Our target is a MarR family winged helix-turn-helix transcriptional regulator from Streptomyces.

Its sequence is: MSGVSEARPSQSIGHVAAGLVACLPALNRSIERGIAGQLPYPKLPERQLALLQYVAEHDGATVHKAAGALRMMPNNVSALVTRLTEAGLLERHQDDTDRRVAHLRVTAKARQRISEVEDIAAAQLASALRTLTDGDLEALGSALGALEALTRRLRDHCA

The starting nanobody, numbered sequentially along the chain, is: QVQLVESGGGLVQPGGSLRLSCAASGSIFRDVDMGWYRQAPGKQRELVAHIKSNGNADYADSVKGRFTISRDNAKNTVYLQMNSLKPEDTAVYYCNEYRRSPSGRLIRGGGFEDSWGQGTQVTVSS

A model of the two together, with the target as the first chain:
Amino acid sequence: MSGVSEARPSQSIGHVAAGLVACLPALNRSIERGIAGQLPYPKLPERQLALLQYVAEHDGATVHKAAGALRMMPNNVSALVTRLTEAGLLERHQDDTDRRVAHLRVTAKARQRISEVEDIAAAQLASALRTLTDGDLEALGSALGALEALTRRLRDHCA
Amino acid sequence: QVQLVESGGGLVQPGGSLRLSCAASGSIFRDVDMGWYRQAPGKQRELVAHIKSNGNADYADSVKGRFTISRDNAKNTVYLQMNSLKPEDTAVYYCNEYRRSPSGRLIRGGGFEDSWGQGTQVTVSS
Repeated sequence: MSGVSEARPSQSIGHVAAGLVACLPALNRSIERGIAGQLPYPKLPERQLALLQYVAEHDGATVHKAAGALRMMPNNVSALVTRLTEAGLLERHQDDTDRRVAHLRVTAKARQRISEVEDIAAAQLASALRTLTDGDLEALGSALGALEALTRRLRDHCA
Repeated sequence: QVQLVESGGGLVQPGGSLRLSCAASGSIFRDVDMGWYRQAPGKQRELVAHIKSNGNADYADSVKGRFTISRDNAKNTVYLQMNSLKPEDTAVYYCNEYRRSPSGRLIRGGGFEDSWGQGTQVTVSS
């Protein structure tokens, strides 16, 4: 009887959307709370961390490209860049042909900060994942590629 | 799956030099960033140097001008040339890789629990 479910196409989309809306914020809050509780210093504000991660992944990005990708106004990204540069987490490199354009790079200090946050989050998730059934763990593993694809689709459609 | 083996550590006097090597086994070395880390007793592991797949590098402030990271994609090897060594550089040195997920995120290679090898000891004696 479960093999003849009528939920395959349209109920599957609505069901999955509702489920993600319900569970992703709670999951994210649990991870963020754990990070904050284990870092020996204040966690970077989320927008600062997001900009650092973006630049770490897109070496040489301009403020304009970062603003588009993060869905932020360029003024706000420029203010973040200034703050992060003063903290030694970003560097500006002027374009060779247009001095009004700066290319952004993260510093080793920034990579260390990102790595520390990721290590804490991964350790907490690994601990929790060990308590799941083998079936649940397998289901989560199978879903990772799909979740990344969905994230890309959402990012691209908000241009 | 990539395995990473560190070598080239040893005992050296202050002001001396060492060259560390990190040999990677696997077919995807060209597409990954690589990093050298170090951990002194009782301290947290810290990033020393990072090199992108395109060869661009960045360094911790404590080693800028003294250490140089480089890569030889044909040999699947990353090097750390350490000059003007100081007693403060004494640590176990580890390499690790960063992979891109399908969404473009940089993720440290292997699982987080087992991504680190044995490392190679560098001792700078006074």

Every structure and binding effect we discuss is computed rather than measured.

## Trial 1: K52T and P102G

Together, K52T in CDR2 and P102G in CDR3 are predicted to be very helpful. The old lysine forms a salt bridge with target D59, but also sits near the positive target R111. Threonine stays against D59 and plausibly relieves that repulsion. Glycine gives up proline's contact with target E148 while keeping the backbone hydrogen bond to R152. Binder N56 also gains contacts with target D59 and R105. We cannot divide the credit, and both substitutions enter the baseline, our running best.

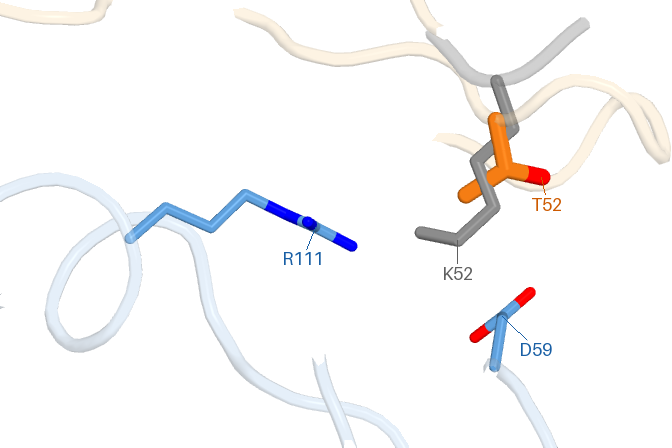
K52T beside target D59 and R111, with the old side chain gray, the new one orange and target residues blue. Each close-up shows one of several predicted models, with close polar atoms joined by dashes; the discussion ignores those that don't recur across predictions.

## Trial 2: D58F and R100L

Combining D58F in CDR2 with R100L in CDR3 is computed to be strongly unfavorable. In the baseline, D58 pairs with target R111 and hydrogen-bonds to the backbone of A108, while R100 bonds to the backbone of target E57. Neither hydrophobic replacement offers those polar groups. No reliable pose emerges, and we discard the pair.

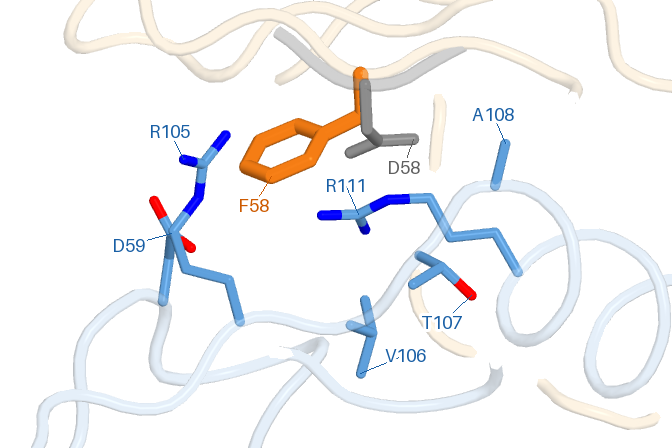
D58F overlaid on the baseline pose, near target A108 and R111.

## Trial 3: Y59H and R108E

Y59H in CDR2 with R108E in CDR3 is predicted to be very harmful. Y59 only grazes target A108, but binder R108 hydrogen-bonds to target S115 and pairs with D119. Reversing its charge beside an acidic helix is the likelier problem, though the model cannot place this variant confidently. The baseline stands.

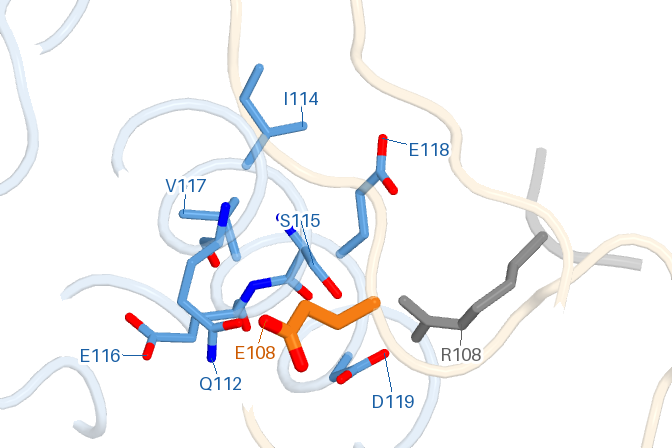
R108E overlaid on the baseline pose, near target S115 and D119.

## Trial 4: H50S and N56Y

The CDR2 substitutions H50S and N56Y are computed to be strongly unfavorable, and we keep neither. H50 rests against target R111 and hydrogen-bonds to it, while N56 bonds to target D59 and touches target R105. Serine may be too small for the first role and tyrosine too bulky for the second, but the variant's pose is too uncertain to tell.

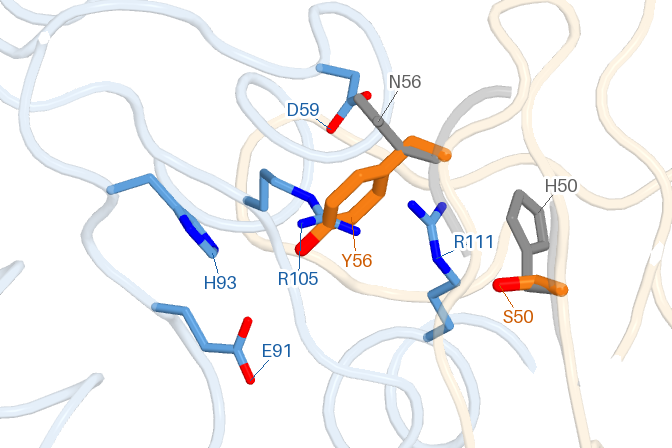
H50S and N56Y overlaid on the baseline pose, near target D59, R105 and R111.

## Trial 5: N54R

On its own, N54R in CDR2 is predicted to be very harmful. N54 has no lasting contact with the target, yet the arginine variant finds no dependable binding mode. The contacts do not explain this, and we keep asparagine.

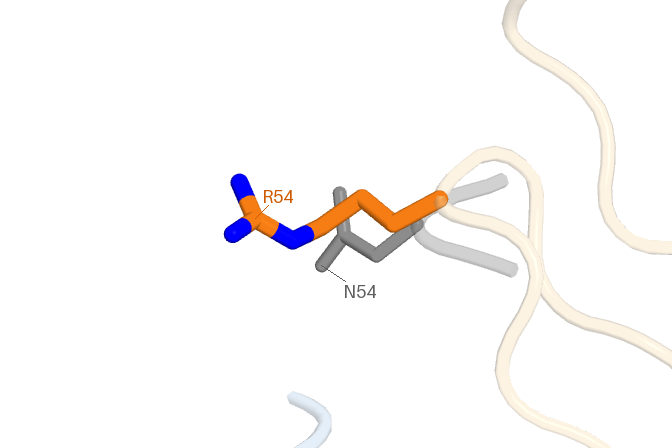
N54R overlaid on the baseline pose, with no target residue close enough to draw.

## Trial 6: N56D and S103G

Next, N56D in CDR2 and S103G in CDR3 are computed to be strongly unfavorable. Aspartate would replace a hydrogen-bond donor to target D59 with a like charge. S103 bonds to target R155 through its backbone, which glycine retains but may loosen. With no trustworthy pose, both ideas remain inferences, and the baseline holds.

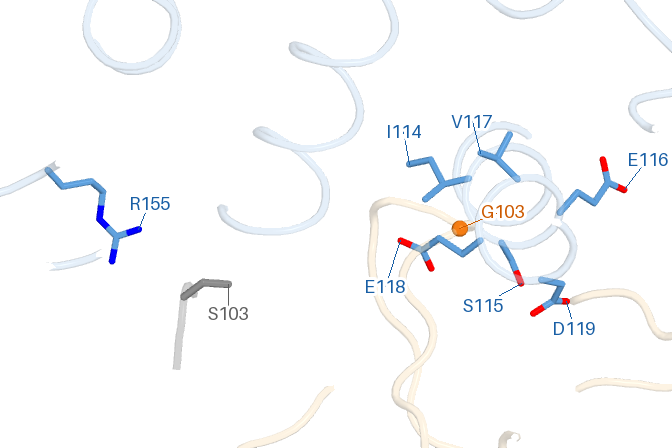
S103G overlaid on the baseline pose, near target E118, D119 and R155.

## Trial 7: N56E and R100H

Pairing N56E in CDR2 with R100H in CDR3 is predicted to be very harmful. Again an acid would face target D59, and histidine may be too short to reach the backbone of target E57 as arginine does. The placement becomes uncertain, and neither substitution carries forward.

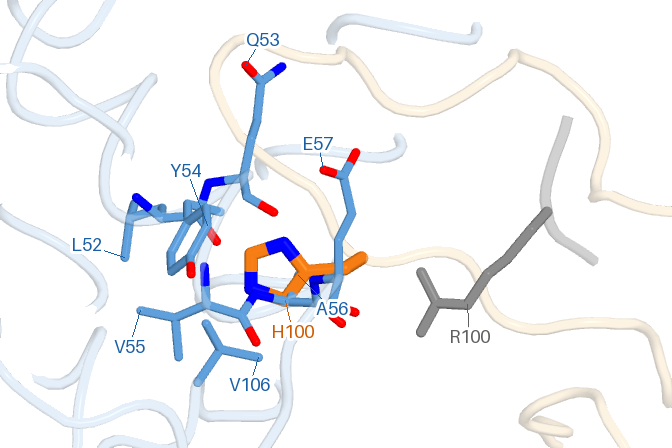
R100H overlaid on the baseline pose, near target A56 and E57.

## Trial 8: A57L and R100H

With A57L in CDR2 as its partner, R100H is also computed to be strongly unfavorable. Binder A57 makes a backbone hydrogen bond to target R105, which a larger side chain might disturb. No convincing pose results, so we drop the pair. Suspicion grows around replacing R100, although it has not been changed alone.

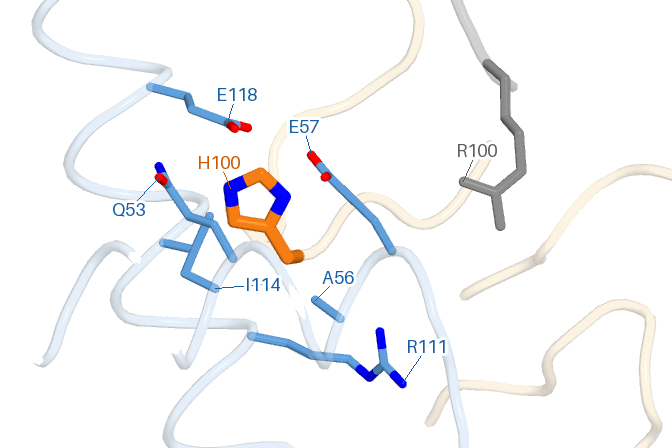
R100H overlaid on the baseline pose, near target Q53, A56 and E57.

## Trial 9: T52R and G102P

T52R in CDR2 and G102P in CDR3 are predicted to be very harmful. Arginine gains a salt bridge to target D59 and a hydrogen bond to the backbone of V106, but puts positive charge back beside R111. Proline loses the backbone bond to target R152 and only brushes E148. Binder N56 also loses its packing against target R105. We roughly reverse the first trial, and see that an added salt bridge need not improve a design. The baseline stays.

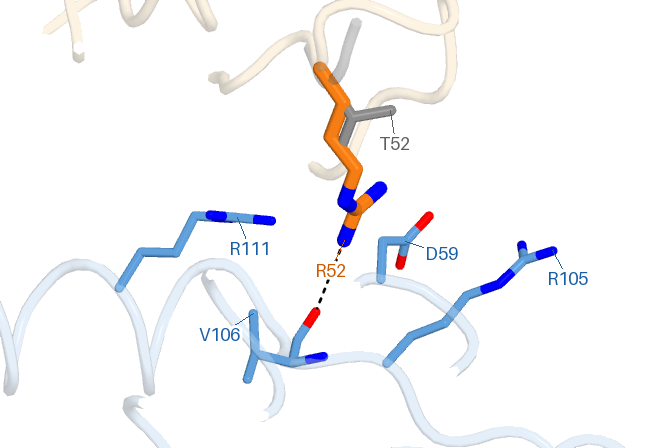
T52R beside target D59, V106 and R111.

## Trial 10: S101R and E113Y

In CDR3, S101R with E113Y is computed to be strongly unfavorable. S101 lies just within reach of target E148, so arginine might seem a natural partner. Tyrosine, however, cannot keep the salt bridge from E113 to target R130. The model settles on no clear pose, leaving the cause open, and we discard both.

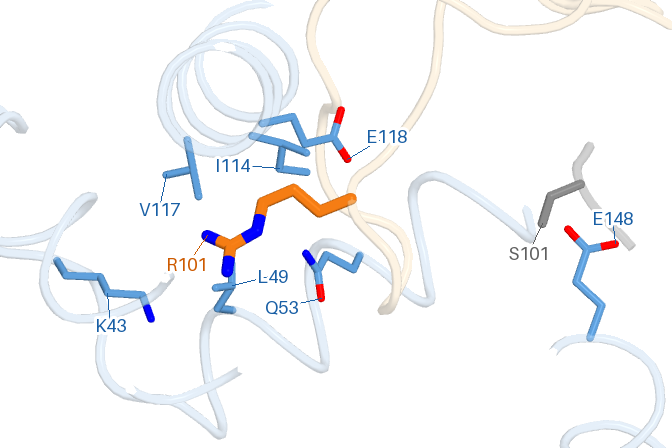
S101R overlaid on the baseline pose, near target E118 and E148.

## Trial 11: S101E and L106I

The CDR3 pair S101E and L106I is predicted to be very harmful. Glutamate could repel target E148, while isoleucine branches closer to the backbone and could upset the fit of L106 against target E57. No reliable complex is available to check either idea, and the baseline is unchanged.

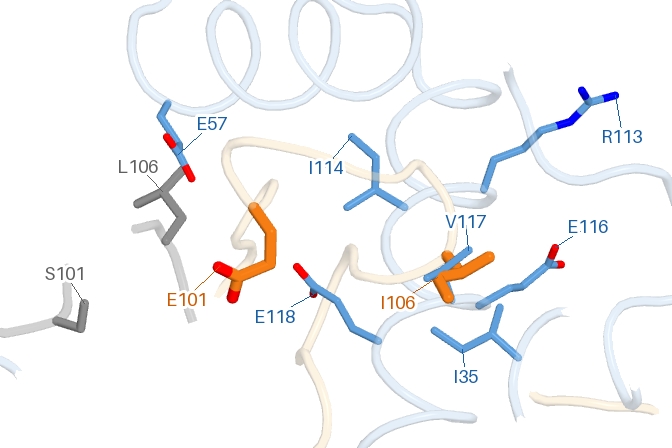
S101E and L106I overlaid on the baseline pose, near target E57 and E118.

## Trial 12: S101N

Alone, S101N in CDR3 is computed to be favorable. Where serine hardly meets target E148, asparagine lies against it and forms a hydrogen bond, and binder S103 now contacts E148 too. The neutral amide seems to supply the extra reach and a suitable donor for this helix. N101 joins the baseline.

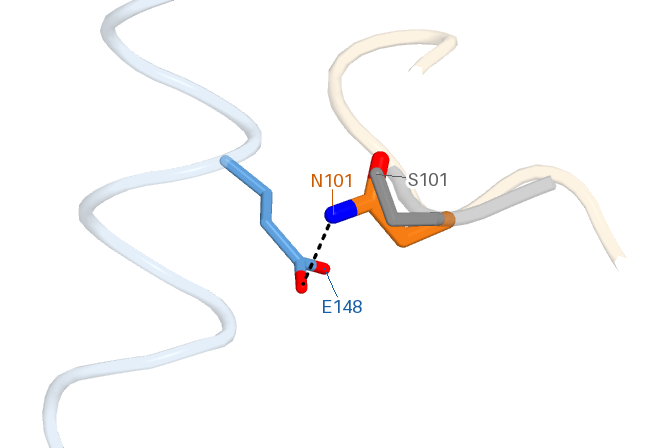
S101N beside target E148.

## Trial 13: G111L

G111L in CDR3 is predicted to be harmless, with no clear gain. Glycine has no steady partner, whereas leucine settles against target E118 and A122. Meanwhile, binder R105 loses its salt bridge to E118. The changes may cancel, and the baseline keeps glycine.

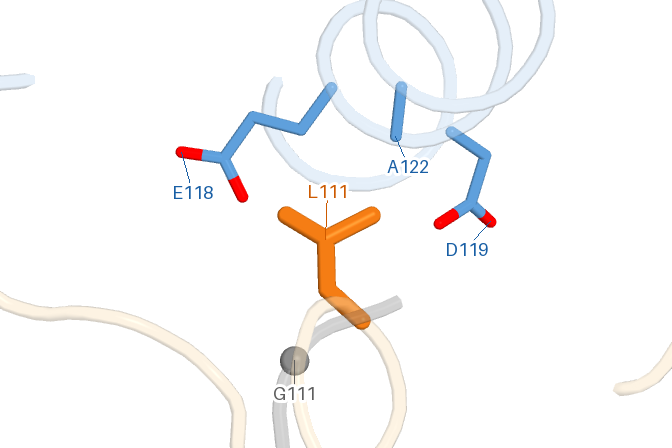
G111L beside target E118, D119 and A122.

## Trial 14: N56F

The single CDR2 substitution N56F is computed to be unfavorable. Phenylalanine still contacts target R105 but cannot hydrogen-bond to D59. Binder T52 also loses its bond to D59, and binder D58 its packing against target R111. Position 56 appears to support a local polar network, so asparagine stays.

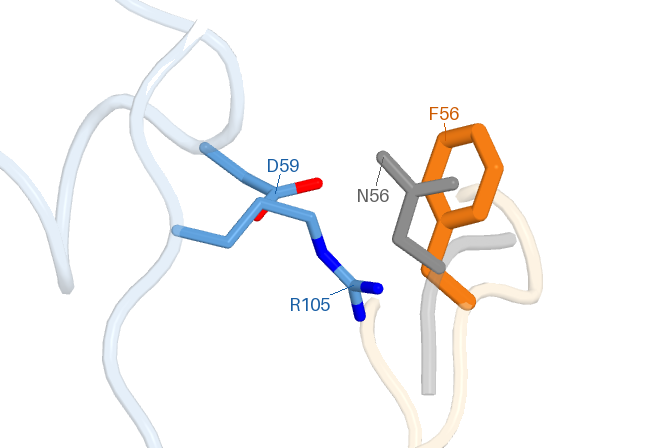
N56F beside target D59 and R105.

## Trial 15: N54R and G102P

N54R in CDR2 plus G102P in CDR3 is predicted to be very harmful. N54 only skims target D59, while G102 now makes backbone hydrogen bonds to target E148 and R152. Proline lacks a backbone NH and restricts the turn, which could disrupt that arrangement. The pose is unresolved, either substitution could be responsible, and neither is kept.

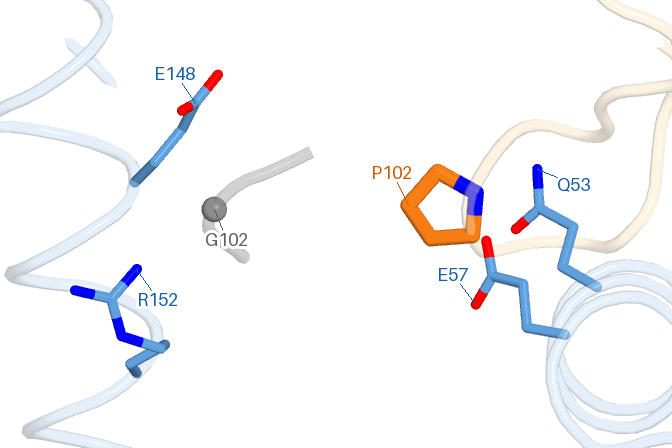
G102P overlaid on the baseline pose, near target E148 and R152.

## Trial 16: N54R and G109S

Alongside G109S in CDR3, N54R is predicted to be harmless, leaving the design about level. Arginine goes beyond asparagine's faint contact, resting on target D59 and bonding to its backbone. Position 109 has no steady target contact either way. The contrast with trial 5 might reflect N101 or S109, but the contacts do not settle it. We keep the baseline.

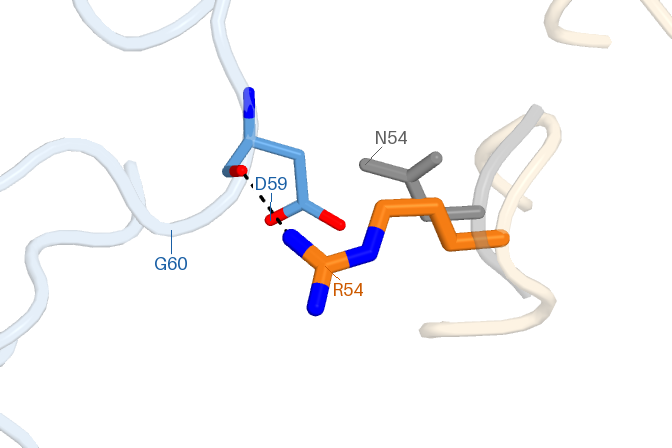
N54R beside target D59 and G60.

## Trial 17: H50F and G111L

Together, H50F in CDR2 and G111L in CDR3 are computed to be favorable. Phenylalanine gives up histidine's hydrogen bond to target R111 but spreads across V106, T107, A108 and R111. Leucine again meets target E118 and A122. The salt bridge to R111 passes from binder D58 to D33 in CDR1, and binder N54 and N56 gain contacts with target D59. Because G111L alone makes little difference, F50 probably drives the gain, perhaps in cooperation with leucine. Both enter the baseline.

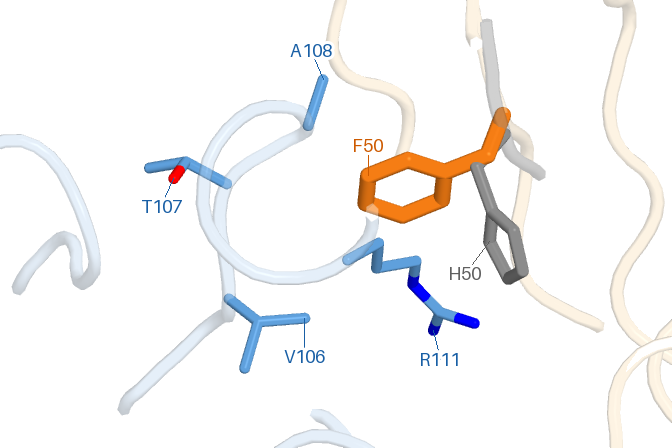
H50F beside target V106, T107, A108 and R111.

## What the predictions favor

The best design carries H50F, K52T, S101N, P102G and G111L. It is predicted to be far better than the start, with a confidently modelled interface.

Its sequence is: QVQLVESGGGLVQPGGSLRLSCAASGSIFRDVDMGWYRQAPGKQRELVAFITSNGNADYADSVKGRFTISRDNAKNTVYLQMNSLKPEDTAVYYCNEYRRNGSGRLIRGGLFEDSWGQGTQVTVSS

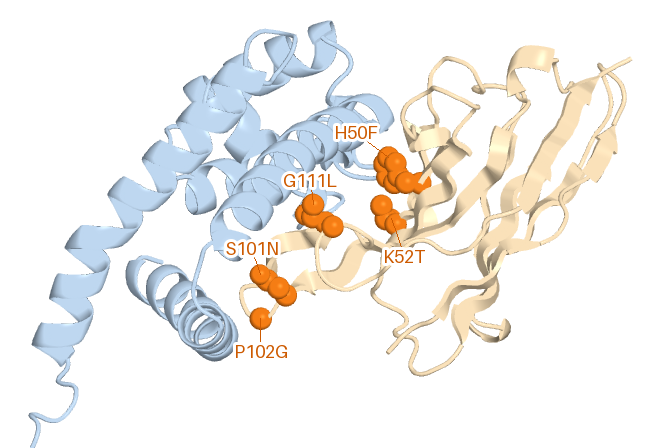
The final complex, with the target pale blue, the binder pale orange and side chains that differ from the start as orange spheres.

Around target D59, the predictions favor compact, neutral hydrogen-bonding side chains: binder T52, N54 and N56. Over target V106 to R111, they favor a hydrophobic ring at binder position 50, with an acid nearby to pair with R111.

In CDR3, they favor asparagine at 101 for target E148 and glycine at 102, whose backbone meets E148 and R152. Binder R100, R105 and R108 serve the acidic face formed by target E57, E118 and D119, with binder L106 resting against A56 and E57. Leucine at 111 fits but shows no benefit alone.

The predictions argue against positive charge at binder position 52, proline at 102, acids or aromatic rings at 56, charged residues at 101, and replacing R100 or R108. Most of those warnings come from paired substitutions, so the evidence is clearest for the asparagines at 56 and 101.